Researcher: The target is a DUF1161 domain-containing protein from Pseudomonas: MIVAGNALAAPKACEDLKAEIEAKIQAQGVTSYTLEIISAEEAKSQDPAMIVGSCNFGRMKIIYQKNDR

The starting antibody Fv is: VH: QVQLVQSGAEVKKPGSSVKVSCKASGGISDIPAISWVRQAPGQGLEWMGGITFILGTANYAQKFQGRVTITADESTSTAYMELSSLRSEDTAVYYCARFLGVKSKKGMIWGQGTMVTVSS VL: DIQMTQSPSTLSASVGDRVTITCRASRDILNWLAWYQQKPGKAPKLLIYLASSLASGVPSRFSGSGSGTEFTLTISSLQPDDFATYYCQQFEYPPKLTFGGGTKVEIK

All structures and binding effects here are predictions, so experiments might show otherwise.

I'm worried heavy L55K and S104D with light R27K and K96R, numbered sequentially along each chain, might wreck binding. Should I be?

Modeller: Yes, binding is predicted to worsen. Neither this candidate nor the start docks reliably, so contacts can't explain why.

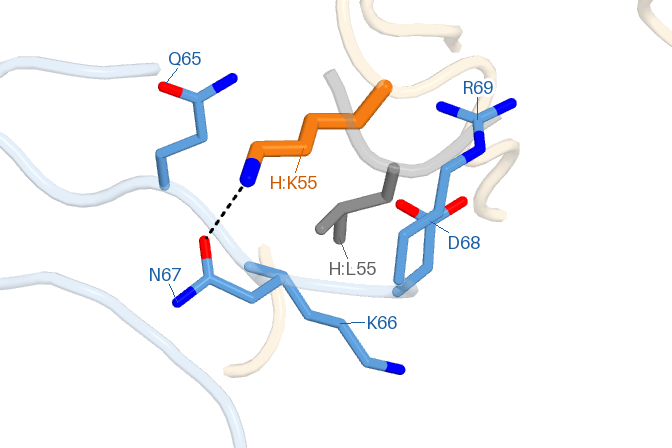
Heavy L55K near target Q65 to R69, with the old binder laid onto the new pose (old side chain gray, new orange, target residues blue). These views use one predicted model apiece and draw its polar contacts as dashes; a bond that most other predictions lack is treated as absent in the text.

Researcher: Is it true that heavy L55M with light L30F, W32P and F91R would leave binding unaffected?

Modeller: No, predicted binding drops, again with no dependable pose to interpret. The start remains the best design so far.

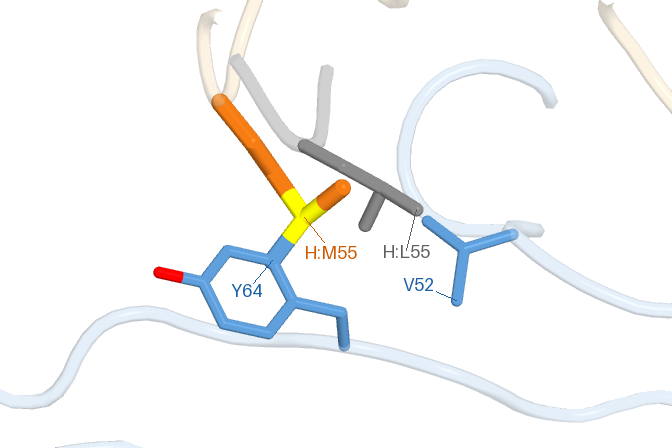
Heavy L55M near target V52 and Y64, with the old binder overlaid on the new pose.

Researcher: Does the heavy L100T candidate lose affinity?

Modeller: No, predicted affinity is preserved. The threonine, in CDR-H3, makes no lasting contact with the target and isn't kept.

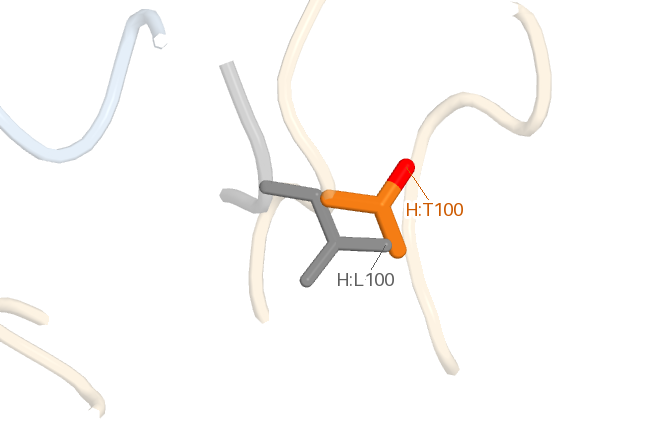
Heavy L100T, overlaid on the new pose, with no target residue close enough to draw.

Researcher: Would I regret ordering heavy G56Q and K106W with light E92L and Y93D?

Modeller: No, predicted binding improves greatly, and a defined pose emerges. Heavy W106 in CDR-H3 lies against target K44 and P48 and hydrogen-bonds to the backbone of target Q46. In CDR-L3, light L92 rests on target G58 and bonds through its backbone to target K61, while light D93 hydrogen-bonds to target S54. Heavy Q56 only grazes target Q28. Replacing charged side chains with an indole and a leucine plausibly aids packing, but no edit is isolated. All four carry forward.

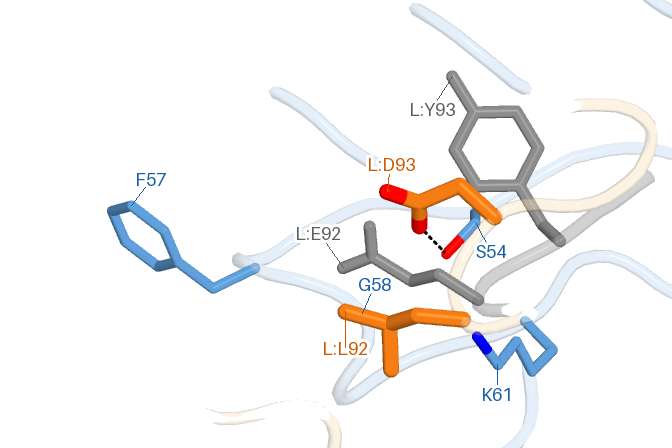
Light Y93D and E92L near target S54, F57, G58 and K61, with the old binder overlaid on the new pose.

Researcher: Tell me plainly whether heavy P32G helps or harms binding.

Modeller: It helps in the prediction, and is kept. This CDR-H1 position gives up proline's packing against target A49, but heavy A33 gains a backbone hydrogen bond to that residue, and heavy D30 meets target M50. Glycine's flexibility probably lets the loop settle. Heavy L55 also moves from target I21 and K24 to V52.

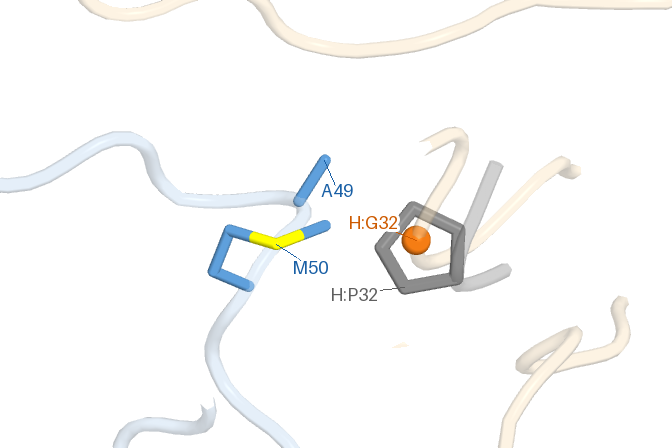
Heavy P32G beside target A49 and M50.

Researcher: Should I worry that heavy G101K with light L30I and W32L might wreck binding?

Modeller: Yes, binding is predicted to worsen. Light W32 in CDR-L1 covers target A40, A43, I51 and K61, a patch the smaller leucine hardly reaches. Light D93 also loses its hydrogen bond to target S54. Light I30 keeps the old contacts, and heavy K101's new packing along target S45 to D47 apparently doesn't compensate.

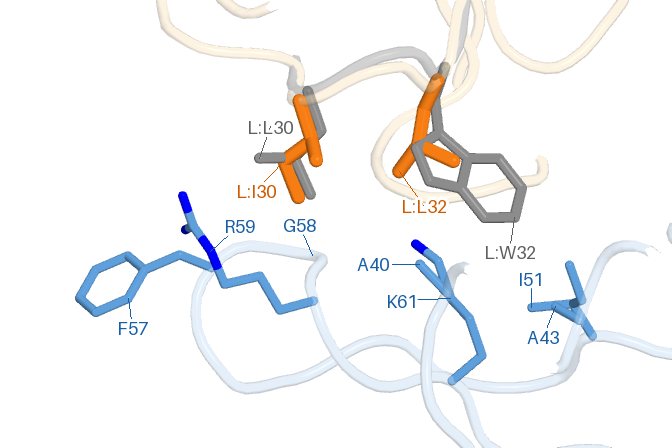
Light W32L and L30I among target A40, A43, I51, G58, R59 and K61.

Researcher: Would heavy I31V, G32T and F99I with light L30V leave binding unaffected?

Modeller: No, predicted binding drops sharply, and the pose shifts. Heavy I99 loses the contact the phenyl ring makes with target P48, and light V30 no longer reaches target G58. Gone too are heavy R98's salt bridge to target D47 and the heavy D30 and A33 contacts that come with the glycine. The blame may be shared.

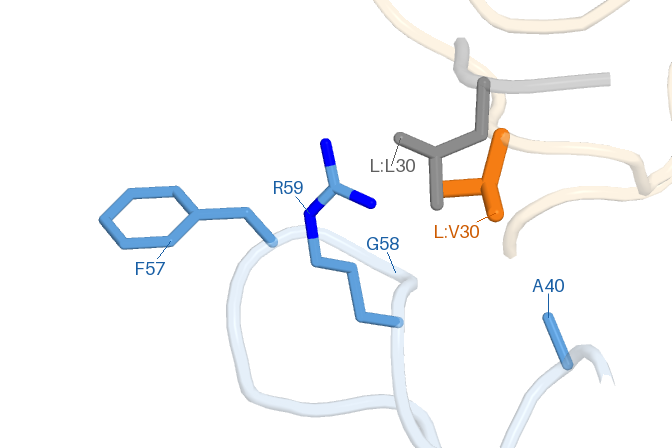
Light L30V near target A40, F57, G58 and R59.

Researcher: Does the candidate with heavy I31Q and W106M plus light W32V and L50I lose affinity?

Modeller: Yes, the predicted loss is large, and it no longer docks convincingly. Heavy W106 and light L50 normally flank target K44, with light W32 covering the neighbouring patch. Removing both broad rings is a likely cause, though the edits aren't separated.

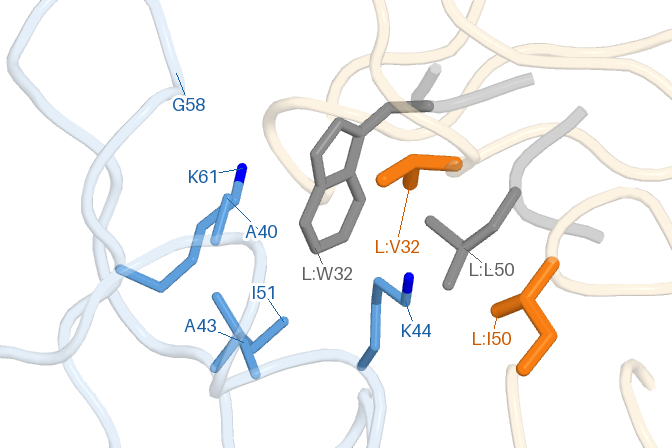
Light W32V and L50I near target A40, A43, K44, I51 and K61.

Researcher: Is heavy G101D with light L30Y and L92Y something I'd regret ordering?

Modeller: Probably; computed binding gets far worse, with no reliable pose left. The backbone of heavy G101 bonds to target D47, so an aspartate there might be repelled. Both light leucines sit against target G58, where tyrosines might crowd each other.

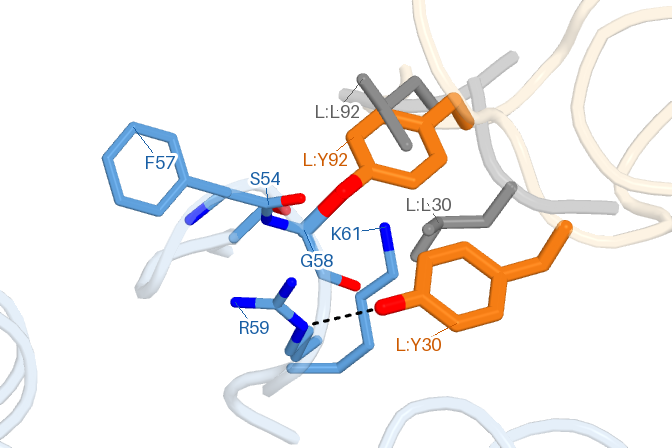
Light L92Y and L30Y near target S54, F57, G58, R59 and K61.

Researcher: Plainly, do heavy A33L, Q56L, G101T and S104Y help or harm?

Modeller: Neither, really, as modelled. Heavy L33 and L56 add packing against target A49 and Q28 respectively, and heavy T101 bonds to the target backbone at Q46 and D47. But heavy Y104 loses the serine's contact with target S45, and some packing on target V52, K44 and G58 goes. Gains and losses seem to cancel, and nothing is kept.

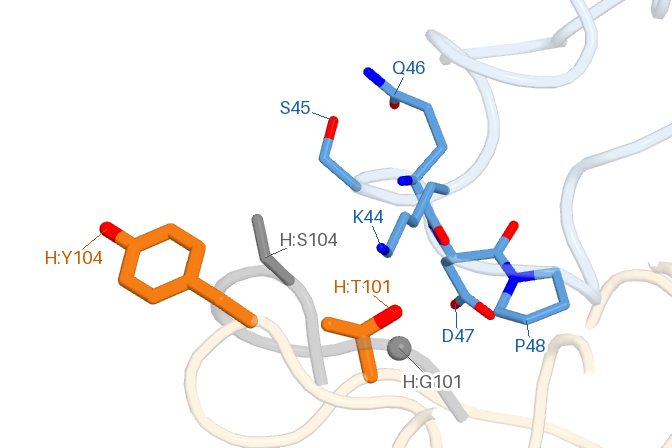
Heavy G101T and S104Y beside target K44 to P48.

Researcher: I'm worried heavy T52I and F99W with light N31D might wreck binding. Should I be?

Modeller: No, they are predicted to enhance it, making this the best design so far. Heavy I52 in CDR-H2 presses on target V52, which the threonine only brushes. Heavy W99 keeps a ring against target P48, and aromatic faces suit proline. Light D31 forms a salt bridge with target K44, despite the like charge of target E41 nearby. Heavy L55 also regains target I21 and K24.

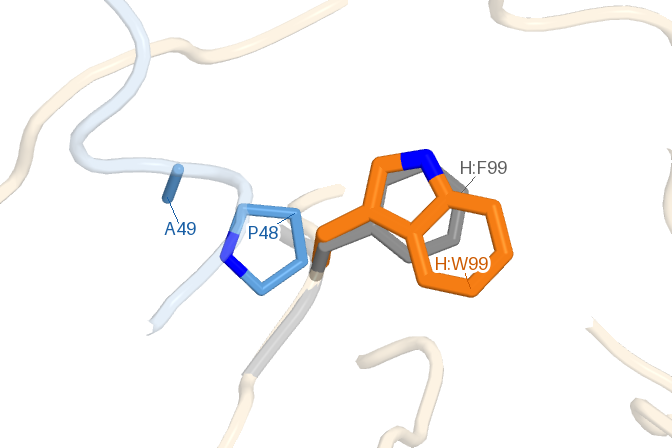
Heavy F99W beside target P48 and A49.

Researcher: Is it true that heavy L100K would leave binding unaffected?

Modeller: Yes, essentially unaffected in the prediction, so leucine stays. Both side chains merely skim target D47 and P48, and the lysine forms no salt bridge.

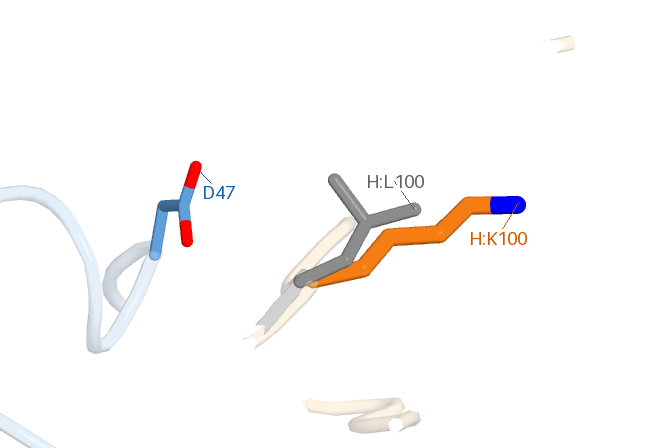
Heavy L100K near target D47.

Researcher: Does the reversal, heavy I52T, lose affinity?

Modeller: No, modelled affinity is preserved. Threonine, also branched, now packs against target V52 too. That suggests the earlier gain owes more to heavy W99, light D31 or both. Isoleucine stays.

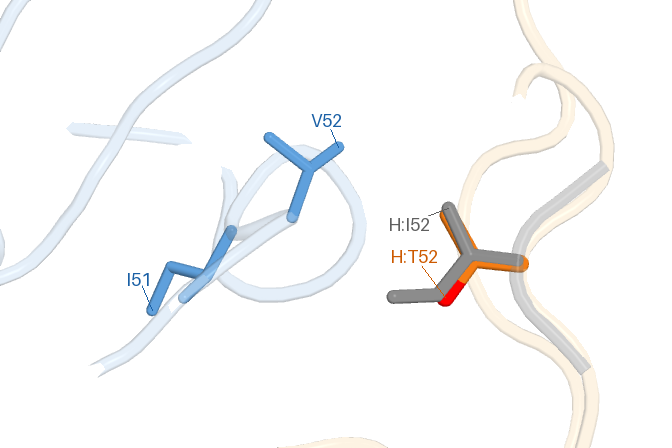
Heavy I52T beside target I51 and V52.

Researcher: Would I regret ordering heavy Q56L alone?

Modeller: Not really; predicted binding is about the same, and it isn't kept. Leucine sits more snugly against target Q28, and hydrogen bonds appear elsewhere to target A49 and S54. The contacts don't explain why this brings no gain.

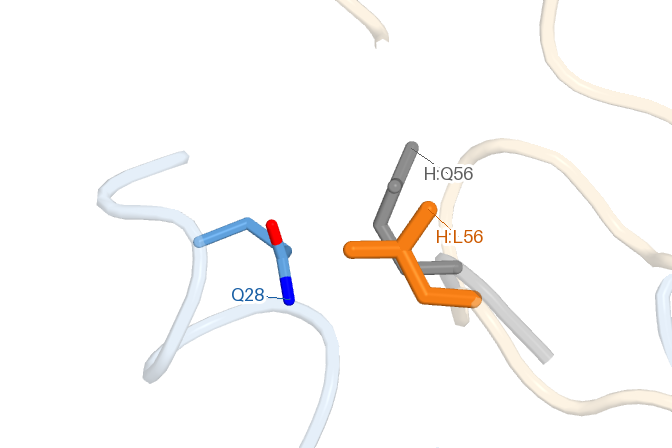
Heavy Q56L beside target Q28.

Researcher: Tell me plainly whether heavy L55I with light S52D and S53R helps or harms.

Modeller: Neither, by the prediction, so none carries forward. Heavy I55 preserves the nonpolar contact with target I21, K24 and I25. In CDR-L2, light D52 stays off the target, while light R53 reaches target K44, where repulsion may offset the added packing.

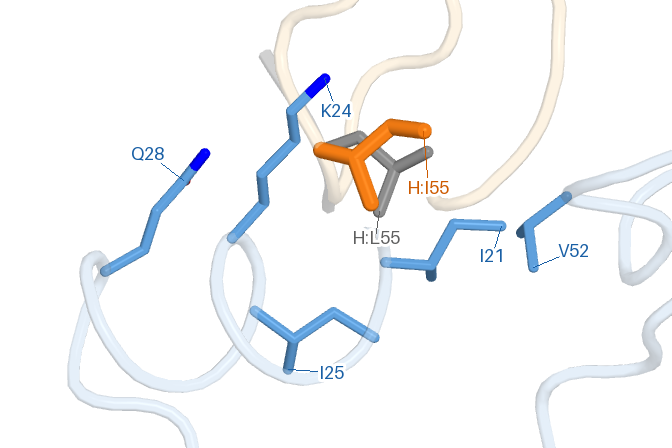
Heavy L55I among target I21, K24, I25, Q28 and V52.

Researcher: Should I worry about light L30I alone wrecking binding?

Modeller: No, it seems to leave predicted binding alone, and leucine stays. Either isomer lies against target R59. This points to light W32L or heavy G101K as the trouble when those three edits come together.

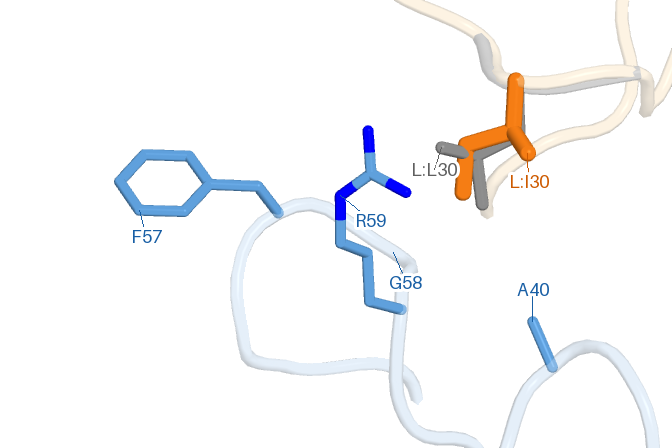
Light L30I near target A40, F57, G58 and R59.

Researcher: Is it true that heavy L55T and Q56F with light L50Y and P94I would leave binding unaffected?

Modeller: No, binding is expected to drop. Heavy T55 keeps target K24 but loses I21 and I25, plausibly because it is shorter and more polar. Heavy G101 loses its bond to target D47, and heavy W106 lets go of target K44, though light Y50 still touches it. Heavy F56's packing against target Q28 and light I94's backbone bonds to target S54 apparently can't make up for that.

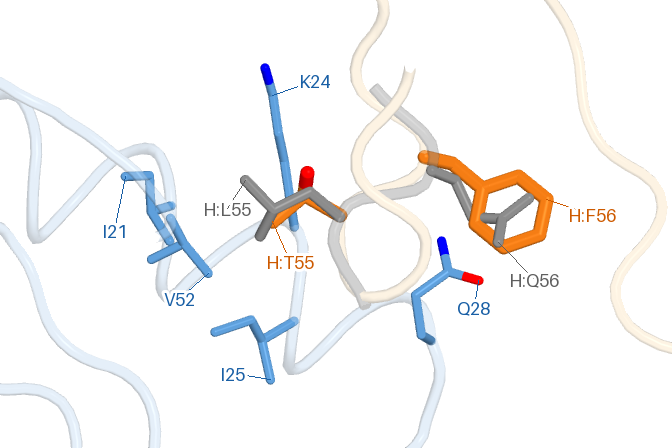
Heavy L55T and Q56F near target I21, K24, I25, Q28 and V52.

Researcher: Which design is best overall?

Modeller: The one with heavy P32G, T52I, G56Q, F99W and K106W plus light N31D, E92L and Y93D. It has a confidently modelled interface and is predicted to bind far better than the start: VH: QVQLVQSGAEVKKPGSSVKVSCKASGGISDIGAISWVRQAPGQGLEWMGGIIFILQTANYAQKFQGRVTITADESTSTAYMELSSLRSEDTAVYYCARWLGVKSKWGMIWGQGTMVTVSS VL: DIQMTQSPSTLSASVGDRVTITCRASRDILDWLAWYQQKPGKAPKLLIYLASSLASGVPSRFSGSGSGTEFTLTISSLQPDDFATYYCQQFLDPPKLTFGGGTKVEIK

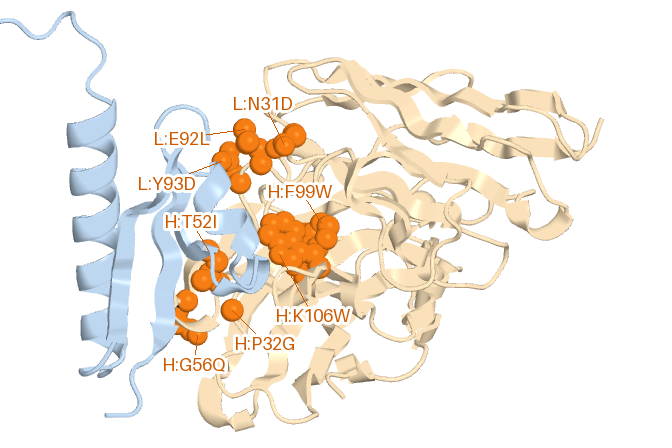
The final complex, with the target pale blue, the binder pale orange and side chains that differ from the start as orange spheres.

Researcher: What does this target want from a binder?

Modeller: The predictions favor broad aromatic rings: heavy W106 against target K44 and P48, heavy W99 against that same proline, and light W32 over target A40, A43, I51 and K61. They favor glycine at heavy 32, which seems to let heavy A33 pair with the backbone of target A49, and aliphatic side chains at heavy 55, light 30 and light 92. Polar partners complete the interface: heavy R98 with target D47, light D28 with target R59, light D31 with target K44, and light D93 with target S54.

They disfavor shrinking those rings or heavy L55, putting a charge at heavy 101, and placing aromatics at light 30 or 92. Those warnings come from combined edits, so each is an inference; only heavy P32G shows a predicted benefit on its own.